# Side-chain substitutions in a nanobody against a CARD domain-containing protein

The target is a CARD domain-containing protein, of which the sequence here may be a single domain. Its binding site is a helical surface that mixes charged and hydrophobic side chains.

Target sequence: MRESFEKQKRLLHDRYGAFSMEDRRRILCYLRKKNILTYRQMERLKHELLRLESKRVQCELDGNEVQAEAVESKILKKKEQFLKVLAQNKK

Starting nanobody (VHH): QVQLVESGGGLVQAGGSLRLSCAASGSIFNAPYIGWYRQAPGKQRELVAAINDDGNANYADSVKGRFTLSRDNAKNTVYLQMNSLKPEDTAVYYCNVVGSGSYWGQGTQVTVSS

Modelled complex:
């Protein structure tokens, strides 16, 4: 379970590395012009990921490993949603 | 492979200001989330502020309105502007970057005298 989870995390991060920050900005700029609802969803995902990453770190500092793992699972699901949209709009 | 360098700490009187910097090297440029944490003597490290790659920031209640976090992507650097400093802000301040892993800097000391 933990080993498979860590592998998923590495794979998702590698997929992030396939998109430079400029590539991500370009795709989001395109979506803002052509699909405002998807753009707004992506912006909401960014805000939620910010809160979740901060919460995970705080849970780990507090020694609450069960809650930290629960938060990380949510992070991975939202990162995958974000990456699917980026990949679908890669030019 | 990620290296973080904090700077800008020092001694300041209450009411004063400091600007902390966190400069990143290596392959961290794609990291979407960067945070500042602090640890006072005898206390646990706690969140101060975090910022995403769009510049949206989240702040601890104890620092809202006094601290401002900003990001300069061209310099691969994040800044924490600390205004209206209080003695209770005295701590070692750490930069944390979340990317493929979670990385911490070595810390910079901030001391606020009354």
């Amino acid at each position: 379970m933990r080993e498979s989870f860590e592998k998923q995390k590495r794979l998702l991060h590698d997929r992030y590395g396939a998109f430079s920050m400029e590539d991500r900005r370009r795709i989001l700029c395109y979506l803002r012009k052509k699909n405002i609802l998807t753009y707004r969803q992506m912006e909401r995902l960014k805000h939620e990921l910010l809160r979740l990453e901060s919460k995970r770190v705080q849970c780990e500092l507090d020694g609450n490993e069960v809650q930290a793992e629960a938060v990380e699972s949510k992070i991975l699901k939202k990162k995958e949603q974000f990456l699917k949209v980026l990949a679908q709009n890669k030019k | 492979q990620v290296q973080l360098v904090e700077s800008g700490g020092g001694l300041v009187q209450a009411g004063g200001s400091l600007r902390l910097s966190c400069a990143a090297s290596g392959s961290i440029f794609n990291a979407p989330y960067i945070g500042w944490y602090r640890q006072a003597p005898g206390k646990q490290r706690e969140l101060v502020a975090a910022i995403n790659d769009d510049g949206n920031a989240n702040y601890a209640d104890s620092v809202k309105g006094r601290f401002t976090l900003s990001r300069d992507n061209a310099k691969n650097t994040v800044y924490l502007q600390m205004n209206s400093l209080k003695p209770e802000d005295t701590a070692v301040y750490y930069c944390n970057v979340v990317g493929s892993g979670s990385y911490w800097g070595q810390g910079t000391q901030v001391t606020v005298s009354s």

All structures and binding effects described here come from computer prediction, not from experiment. Residues are numbered sequentially along each chain, not by an antibody scheme. Each candidate is made from, and compared with, the working design, meaning the best so far.

## 1. Val98Glu

Val98Glu, in CDR3, strongly outperforms the starting nanobody in silico. The valine rests against the target's Glu53, whereas glutamate forms a salt bridge with target Arg56 and lies along Val57. Charge pairing probably drives the gain, though binder Tyr33 also acquires a hydrogen bond to target Ser54. This candidate becomes the working design.

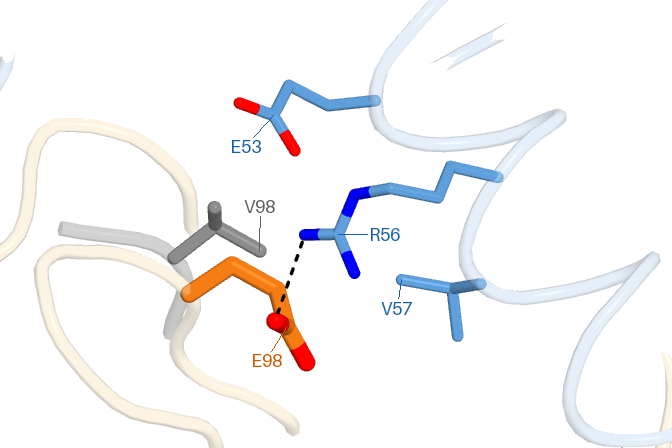
Val98Glu with target Glu53, Arg56 and Val57; in the close-ups, old side chains are gray, new ones orange and target residues blue. Each close-up shows one of several predicted models, with close polar atoms joined by dashes; the text counts only contacts that most of the models share.

## 2. Asn52Ile

The CDR2 substitution Asn52Ile is predicted to be very harmful. Isoleucine presses against the target's Lys46 and Leu50, which asparagine only grazes. However, the pose shifts, and binder Tyr33 loses its hold on target Leu50 and Ser54. The local gain seems to cost more valuable contacts, and Asn52 stays.

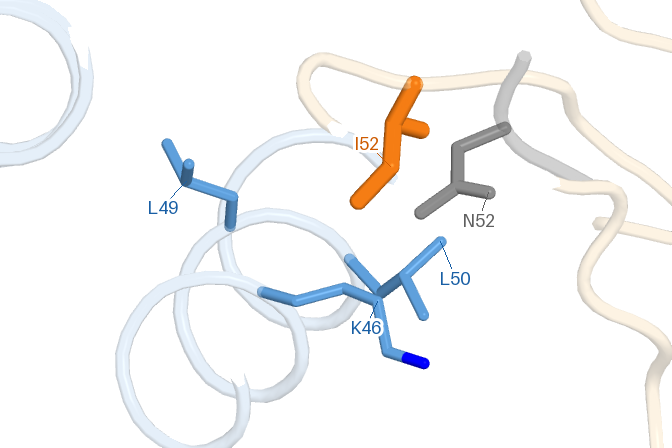
Asn52Ile with target Lys46, Leu49 and Leu50.

## 3. Ser100Glu

Ser100Glu, in CDR3, underperforms badly in silico. Serine sits against the target's His13 and makes a backbone hydrogen bond with it. Glutamate instead pairs with target Arg24 and meets Phe82 in a shifted pose. The new salt bridge apparently cannot compensate for the rearrangement, so the serine is kept.

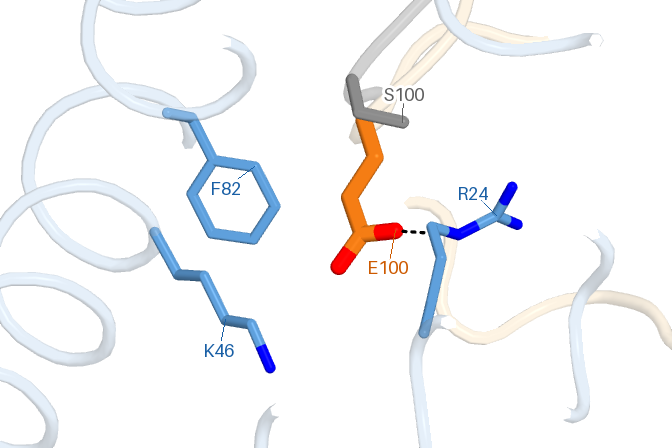
Ser100Glu with target Arg24, Lys46 and Phe82, the old binder overlaid on the new pose.

## 4. Gly99Arg

Gly99Arg, also in CDR3, is predicted to be neutral. Glycine hardly reaches the target's His13, while arginine hydrogen-bonds to the backbone of target Gly17. Binder Asp53 loses a hydrogen bond to target Tyr16, and binder Ser100 no longer rests against His13. These changes may cancel out, and the substitution is not adopted.

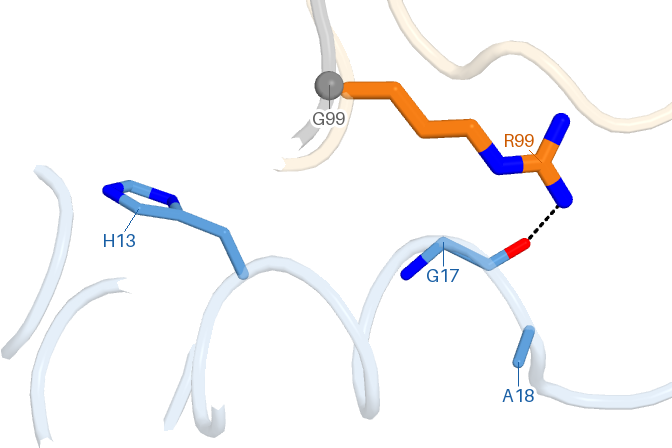
Gly99Arg with target His13, Gly17 and Ala18.

## 5. Tyr33Ser

In CDR1, Tyr33Ser is predicted to be severely deleterious. The tyrosine covers the target's Leu50, Glu53 and Ser54 and hydrogen-bonds to Ser54. With serine, the binder cannot be placed reliably. A hydroxyl without the ring's reach and surface is probably insufficient, and Tyr33 remains.

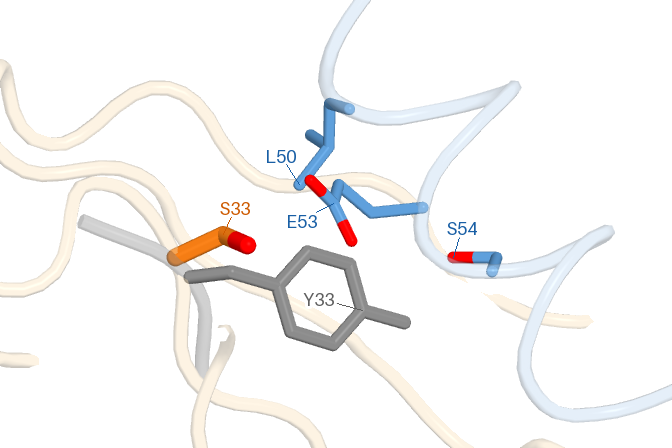
Tyr33Ser with target Leu50, Glu53 and Ser54.

## 6. Phe29Tyr

Phe29Tyr, in CDR1, performs about as well as the working design in silico. Phenylalanine skims the target's Met21, and tyrosine does little more, brushing Ser20 as well. The added hydroxyl finds no firm partner at this peripheral position and is not carried forward.

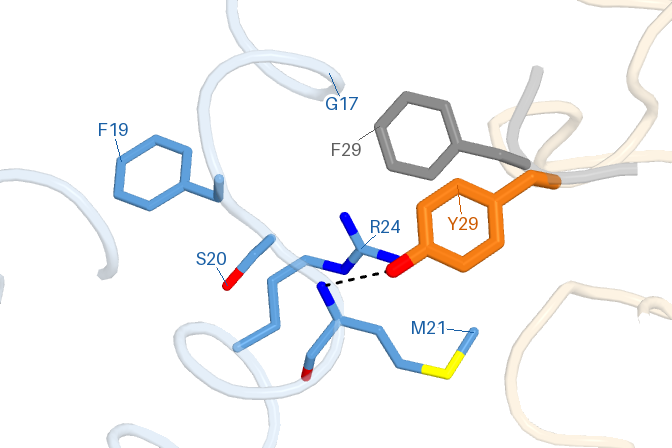
Phe29Tyr with target Gly17, Phe19, Ser20, Met21 and Arg24.

## 7. Asn30Val/Pro32Trp

The CDR1 pair Asn30Val/Pro32Trp is predicted to be beneficial. Proline contacts only the target's Tyr16, whereas tryptophan also reaches Leu49, Lys79, Phe82 and Leu83, a largely hydrophobic patch suited to a broad ring. Valine, like asparagine, stays marginal near target His13, now also skirting Tyr16 and Arg24. The contacts point toward tryptophan, but neither substitution is tested alone. Both enter the working design.

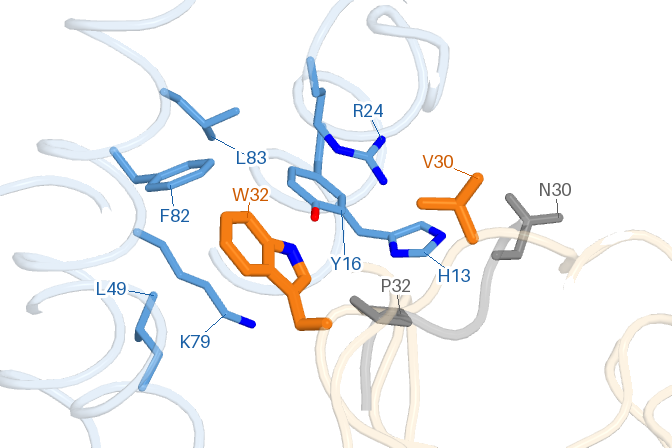
Asn30Val/Pro32Trp with target His13, Tyr16, Arg24, Leu49, Lys79, Phe82 and Leu83.

## 8. Asp53Ile

Asp53Ile, in CDR2, is predicted to be highly harmful. Aspartate hydrogen-bonds to the target's Tyr16 and forms a salt bridge with Arg24. Isoleucine can do neither and only brushes target Leu50. The pose shifts, taking binder Trp32 off target Tyr16, which suggests that the aspartate helps position the loops. It is retained.

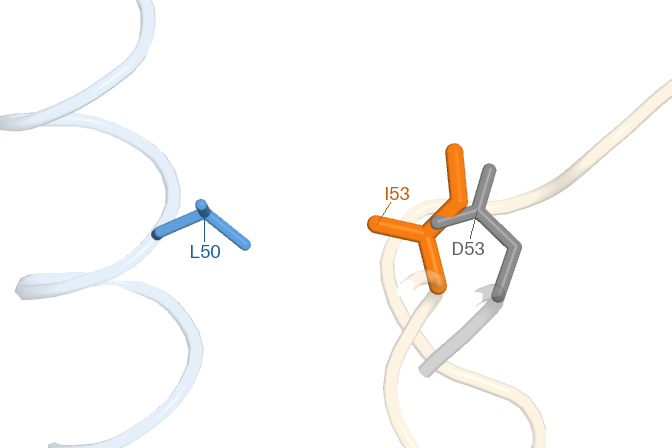
Asp53Ile with target Leu50, the old binder overlaid on the new pose.

## 9. Asp53Ile/Ser100Trp

Asp53Ile/Ser100Trp, spanning CDR2 and CDR3, underperforms the working design in silico. The binder adopts a different pose, with its Ile53 lacking any consistent contact. Binder Trp100 leaves the serine's place at target His13 for Tyr16, Leu49, Lys79 and Phe82, hydrogen-bonding to Tyr16 and, through backbone, to Lys79. The penalty is smaller than for Asp53Ile alone, so tryptophan may partly compensate by using this ring-friendly patch. Neither substitution is kept.

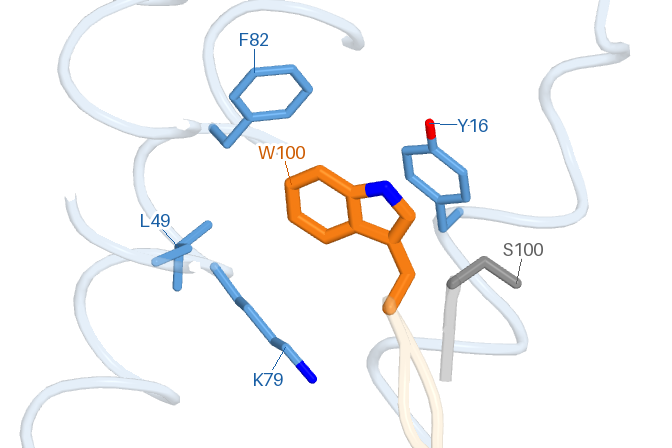
Ser100Trp with target Tyr16, Leu49, Lys79 and Phe82, the old binder overlaid on the new pose.

## 10. Ala57Trp

Ala57Trp, in CDR2, is predicted to be strongly deleterious. Both side chains merely graze the target's Leu50, so local contacts do not explain the drop. The effect may be indirect, since binder Trp32 leaves target Phe82 and binder Asp54 loses its salt bridge to target Lys46. Alanine stays.

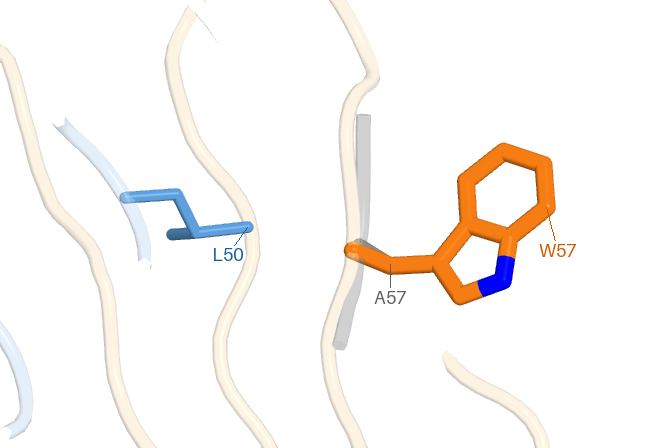
Ala57Trp with target Leu50.

## 11. Tyr33Ile/Asn56Trp

Tyr33Ile/Asn56Trp, in CDR1 and CDR2, is predicted to be harmful. Isoleucine preserves contact with the target's Leu50 and Glu53 but gives up Ser54 and its hydrogen bond. Tryptophan keeps the asparagine's contact with target His47, adds a hydrogen bond to it and reaches Leu50. Losing tyrosine is a plausible cause, though the two effects cannot be separated. The pair is discarded.

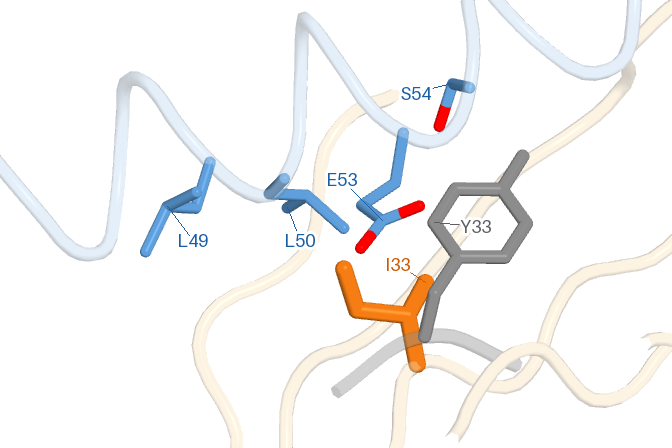
Tyr33Ile with target Leu49, Leu50, Glu53 and Ser54.

## 12. Glu98Trp

In CDR3, Glu98Trp underperforms by a wide margin in silico. The glutamate here forms salt bridges with the target's Lys9 and Arg56, despite lying near acidic Glu53. Tryptophan lies against Glu53 and Arg56 and hydrogen-bonds to Glu53, but cannot pair charges. Framework residues Arg45 and Leu47 also lose backbone hydrogen bonds to target Gln58. As with valine, the missing negative charge probably matters, and Glu98 is kept.

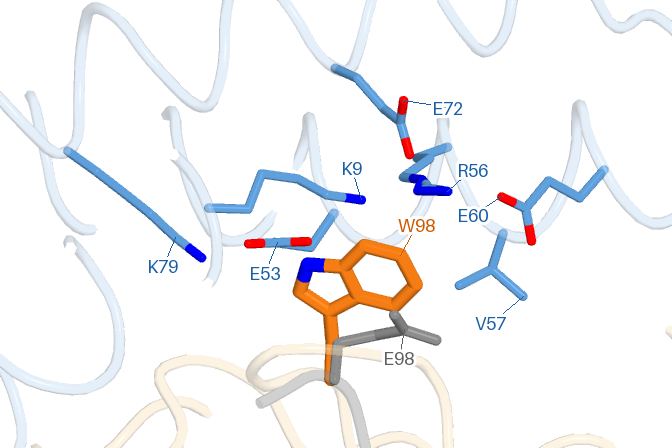
Glu98Trp with target Lys9, Glu53, Arg56 and Val57.

## 13. Asn52Ile

Asn52Ile, now on a design carrying Val30 and Trp32, is predicted to be helpful. Asparagine's faint contacts with the target's Lys46 and Leu50 give way to isoleucine nestled against Leu49, Leu50 and Glu53. Binder Val30 gains a backbone hydrogen bond to target His13, and binder Trp32 a hydrogen bond to target Glu53. In contrast to candidate 2, the altered CDR1 may hold the pose steady enough for isoleucine to exploit the leucines. This becomes the working design.

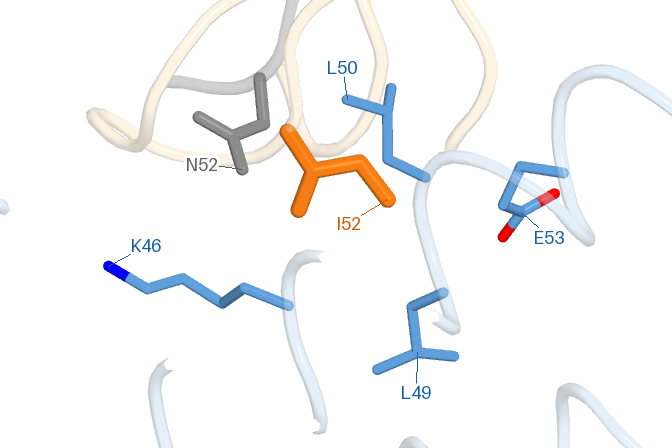
Asn52Ile with target Lys46, Leu49, Leu50 and Glu53.

## 14. Asp53Ile

With binder Ile52 alongside, Asp53Ile is predicted to be deleterious. Isoleucine now fits against the target's Tyr16, Lys46 and Phe82, but forfeits the hydrogen bond to Tyr16 and the salt bridge to Arg24. Binder Asp54 takes over that bridge, while binder Trp32 loses target Leu49 and its hydrogen bond to Glu53. Nonpolar contact seems a poor exchange for the aspartate, which remains.

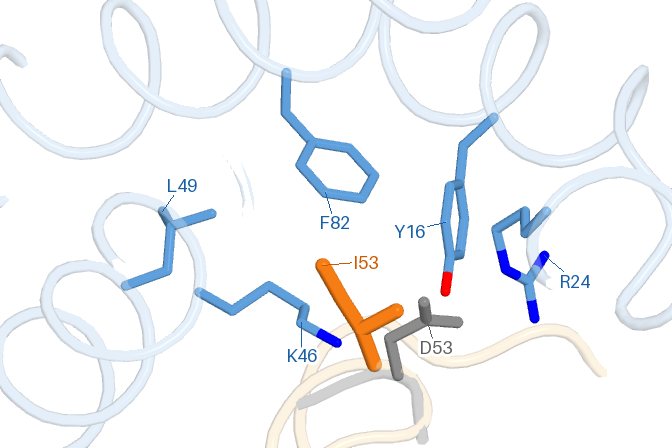
Asp53Ile with target Tyr16, Arg24, Lys46, Leu49 and Phe82.

## 15. Gly55Gln

The CDR2 substitution Gly55Gln underperforms in silico. Glutamine leans on the target's Lys46, which glycine scarcely meets, but contacts fade elsewhere, including binder Val30 with target Gly17 and binder Glu98 with target Val57. The loop may need glycine's backbone freedom, although the contacts do not establish this. Gly55 is retained.

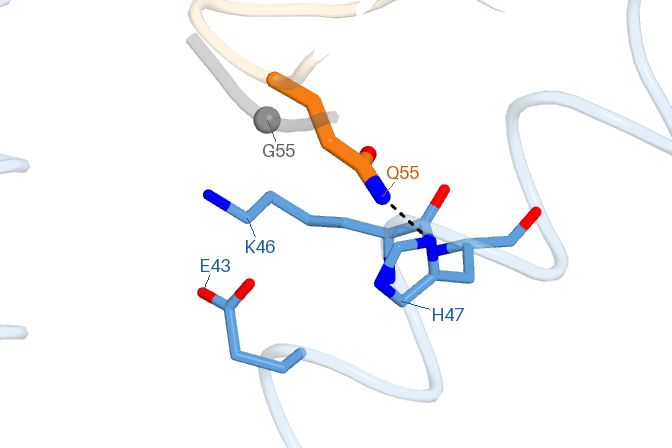
Gly55Gln with target Glu43, Lys46 and His47.

## 16. Ala57Trp

On the design containing Ile52, Ala57Trp is predicted to be harmless but no improvement. Like alanine, the CDR2 tryptophan only skims the target's Leu50. Binder Ile52 and Asp53 gain contact with target Lys46 while losing some with Glu53 and Arg24, respectively. The contacts do not show why this differs from candidate 10, and the substitution is left out.

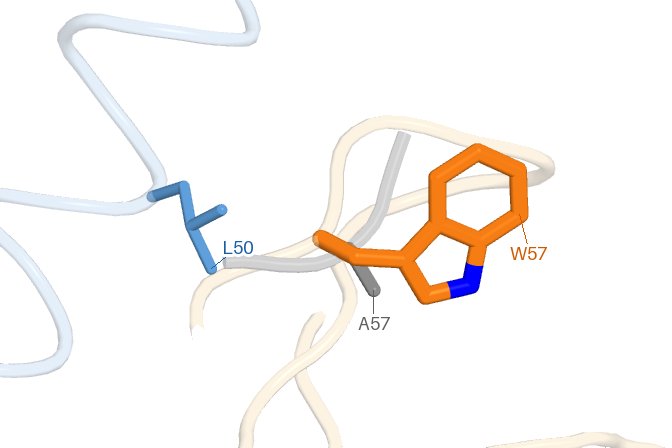
Ala57Trp with target Leu50.

## 17. Trp32Arg

Trp32Arg, in CDR1, is predicted to be very harmful. Tryptophan fits among the target's Tyr16, Leu49, Lys79 and Phe82 and hydrogen-bonds to Glu53. Arginine forms salt bridges with target Glu53 and Glu72 but comes close to the positive Arg56 and Lys79. Binder Val30 also loses its contacts. Lost hydrophobic burial and charge repulsion probably outweigh the bridges, so Trp32 stays.

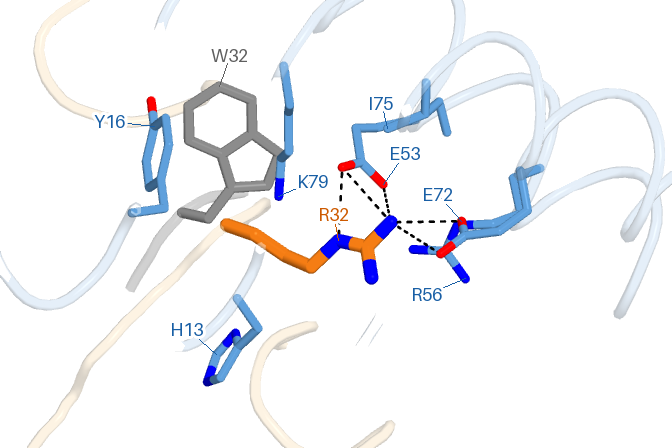
Trp32Arg with target Tyr16, Glu53, Arg56, Glu72 and Lys79.

## 18. Tyr33Gln

Tyr33Gln, in CDR1, greatly underperforms the working design in silico. Glutamine still contacts the target's Leu50 and Glu53 and hydrogen-bonds to Ser54, including its backbone. Yet binder Ile52 loses target Leu49 and Glu53, and binder Trp32 loses its hydrogen bond. Together with the serine and isoleucine variants, this suggests that the aromatic ring matters beyond any hydrogen bond, perhaps by supporting its neighbors. Tyrosine is kept.

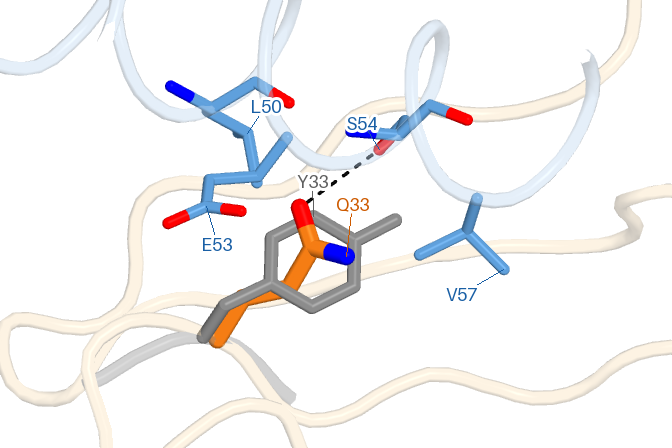
Tyr33Gln with target Leu50, Glu53, Ser54 and Val57.

## The resulting design and what the target favors

The best design overall is candidate 13, carrying Asn30Val/Pro32Trp/Asn52Ile/Val98Glu. It far outperforms the starting nanobody in silico, and its interface is predicted with confidence.

Final sequence: QVQLVESGGGLVQAGGSLRLSCAASGSIFVAWYIGWYRQAPGKQRELVAAIIDDGNANYADSVKGRFTLSRDNAKNTVYLQMNSLKPEDTAVYYCNVEGSGSYWGQGTQVTVSS

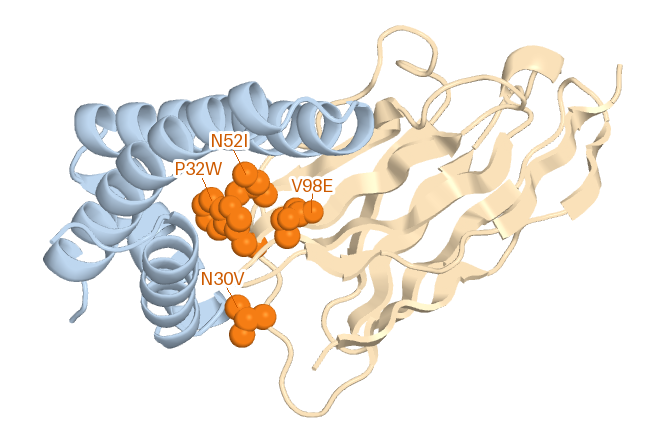
The final complex, with the target pale blue, the binder pale orange and side chains that differ from the start as orange spheres.

The predictions favor an aromatic and hydrophobic center. Binder Trp32 fills the patch around target Tyr16, Leu49 and Phe82, and binder Tyr33 covers target Leu50, Glu53 and Ser54. Isoleucine at binder position 52 adds contact with those leucines, but helps only once Val30 and Trp32 are present.

Around this center, the predictions favor acidic side chains facing target arginines: binder Glu98 opposite Arg56, and binder Asp53 opposite Arg24 and Tyr16. Binder Asp54 also pairs with target Arg25. Binder Val30 and Ser100 lie by target His13, while framework residues Tyr37, Arg45 and Trp104 cover the target's Val57–Leu61 stretch.

The predictions argue against replacing the rings at binder positions 32 and 33, exchanging the acids at 53 and 98 for hydrophobic residues, or introducing Glu100 or Gln55. Larger side chains at binder positions 29, 57 and 99 bring no predicted gain. Here, a new contact tends to be favored only when the established pose and its key interactions survive.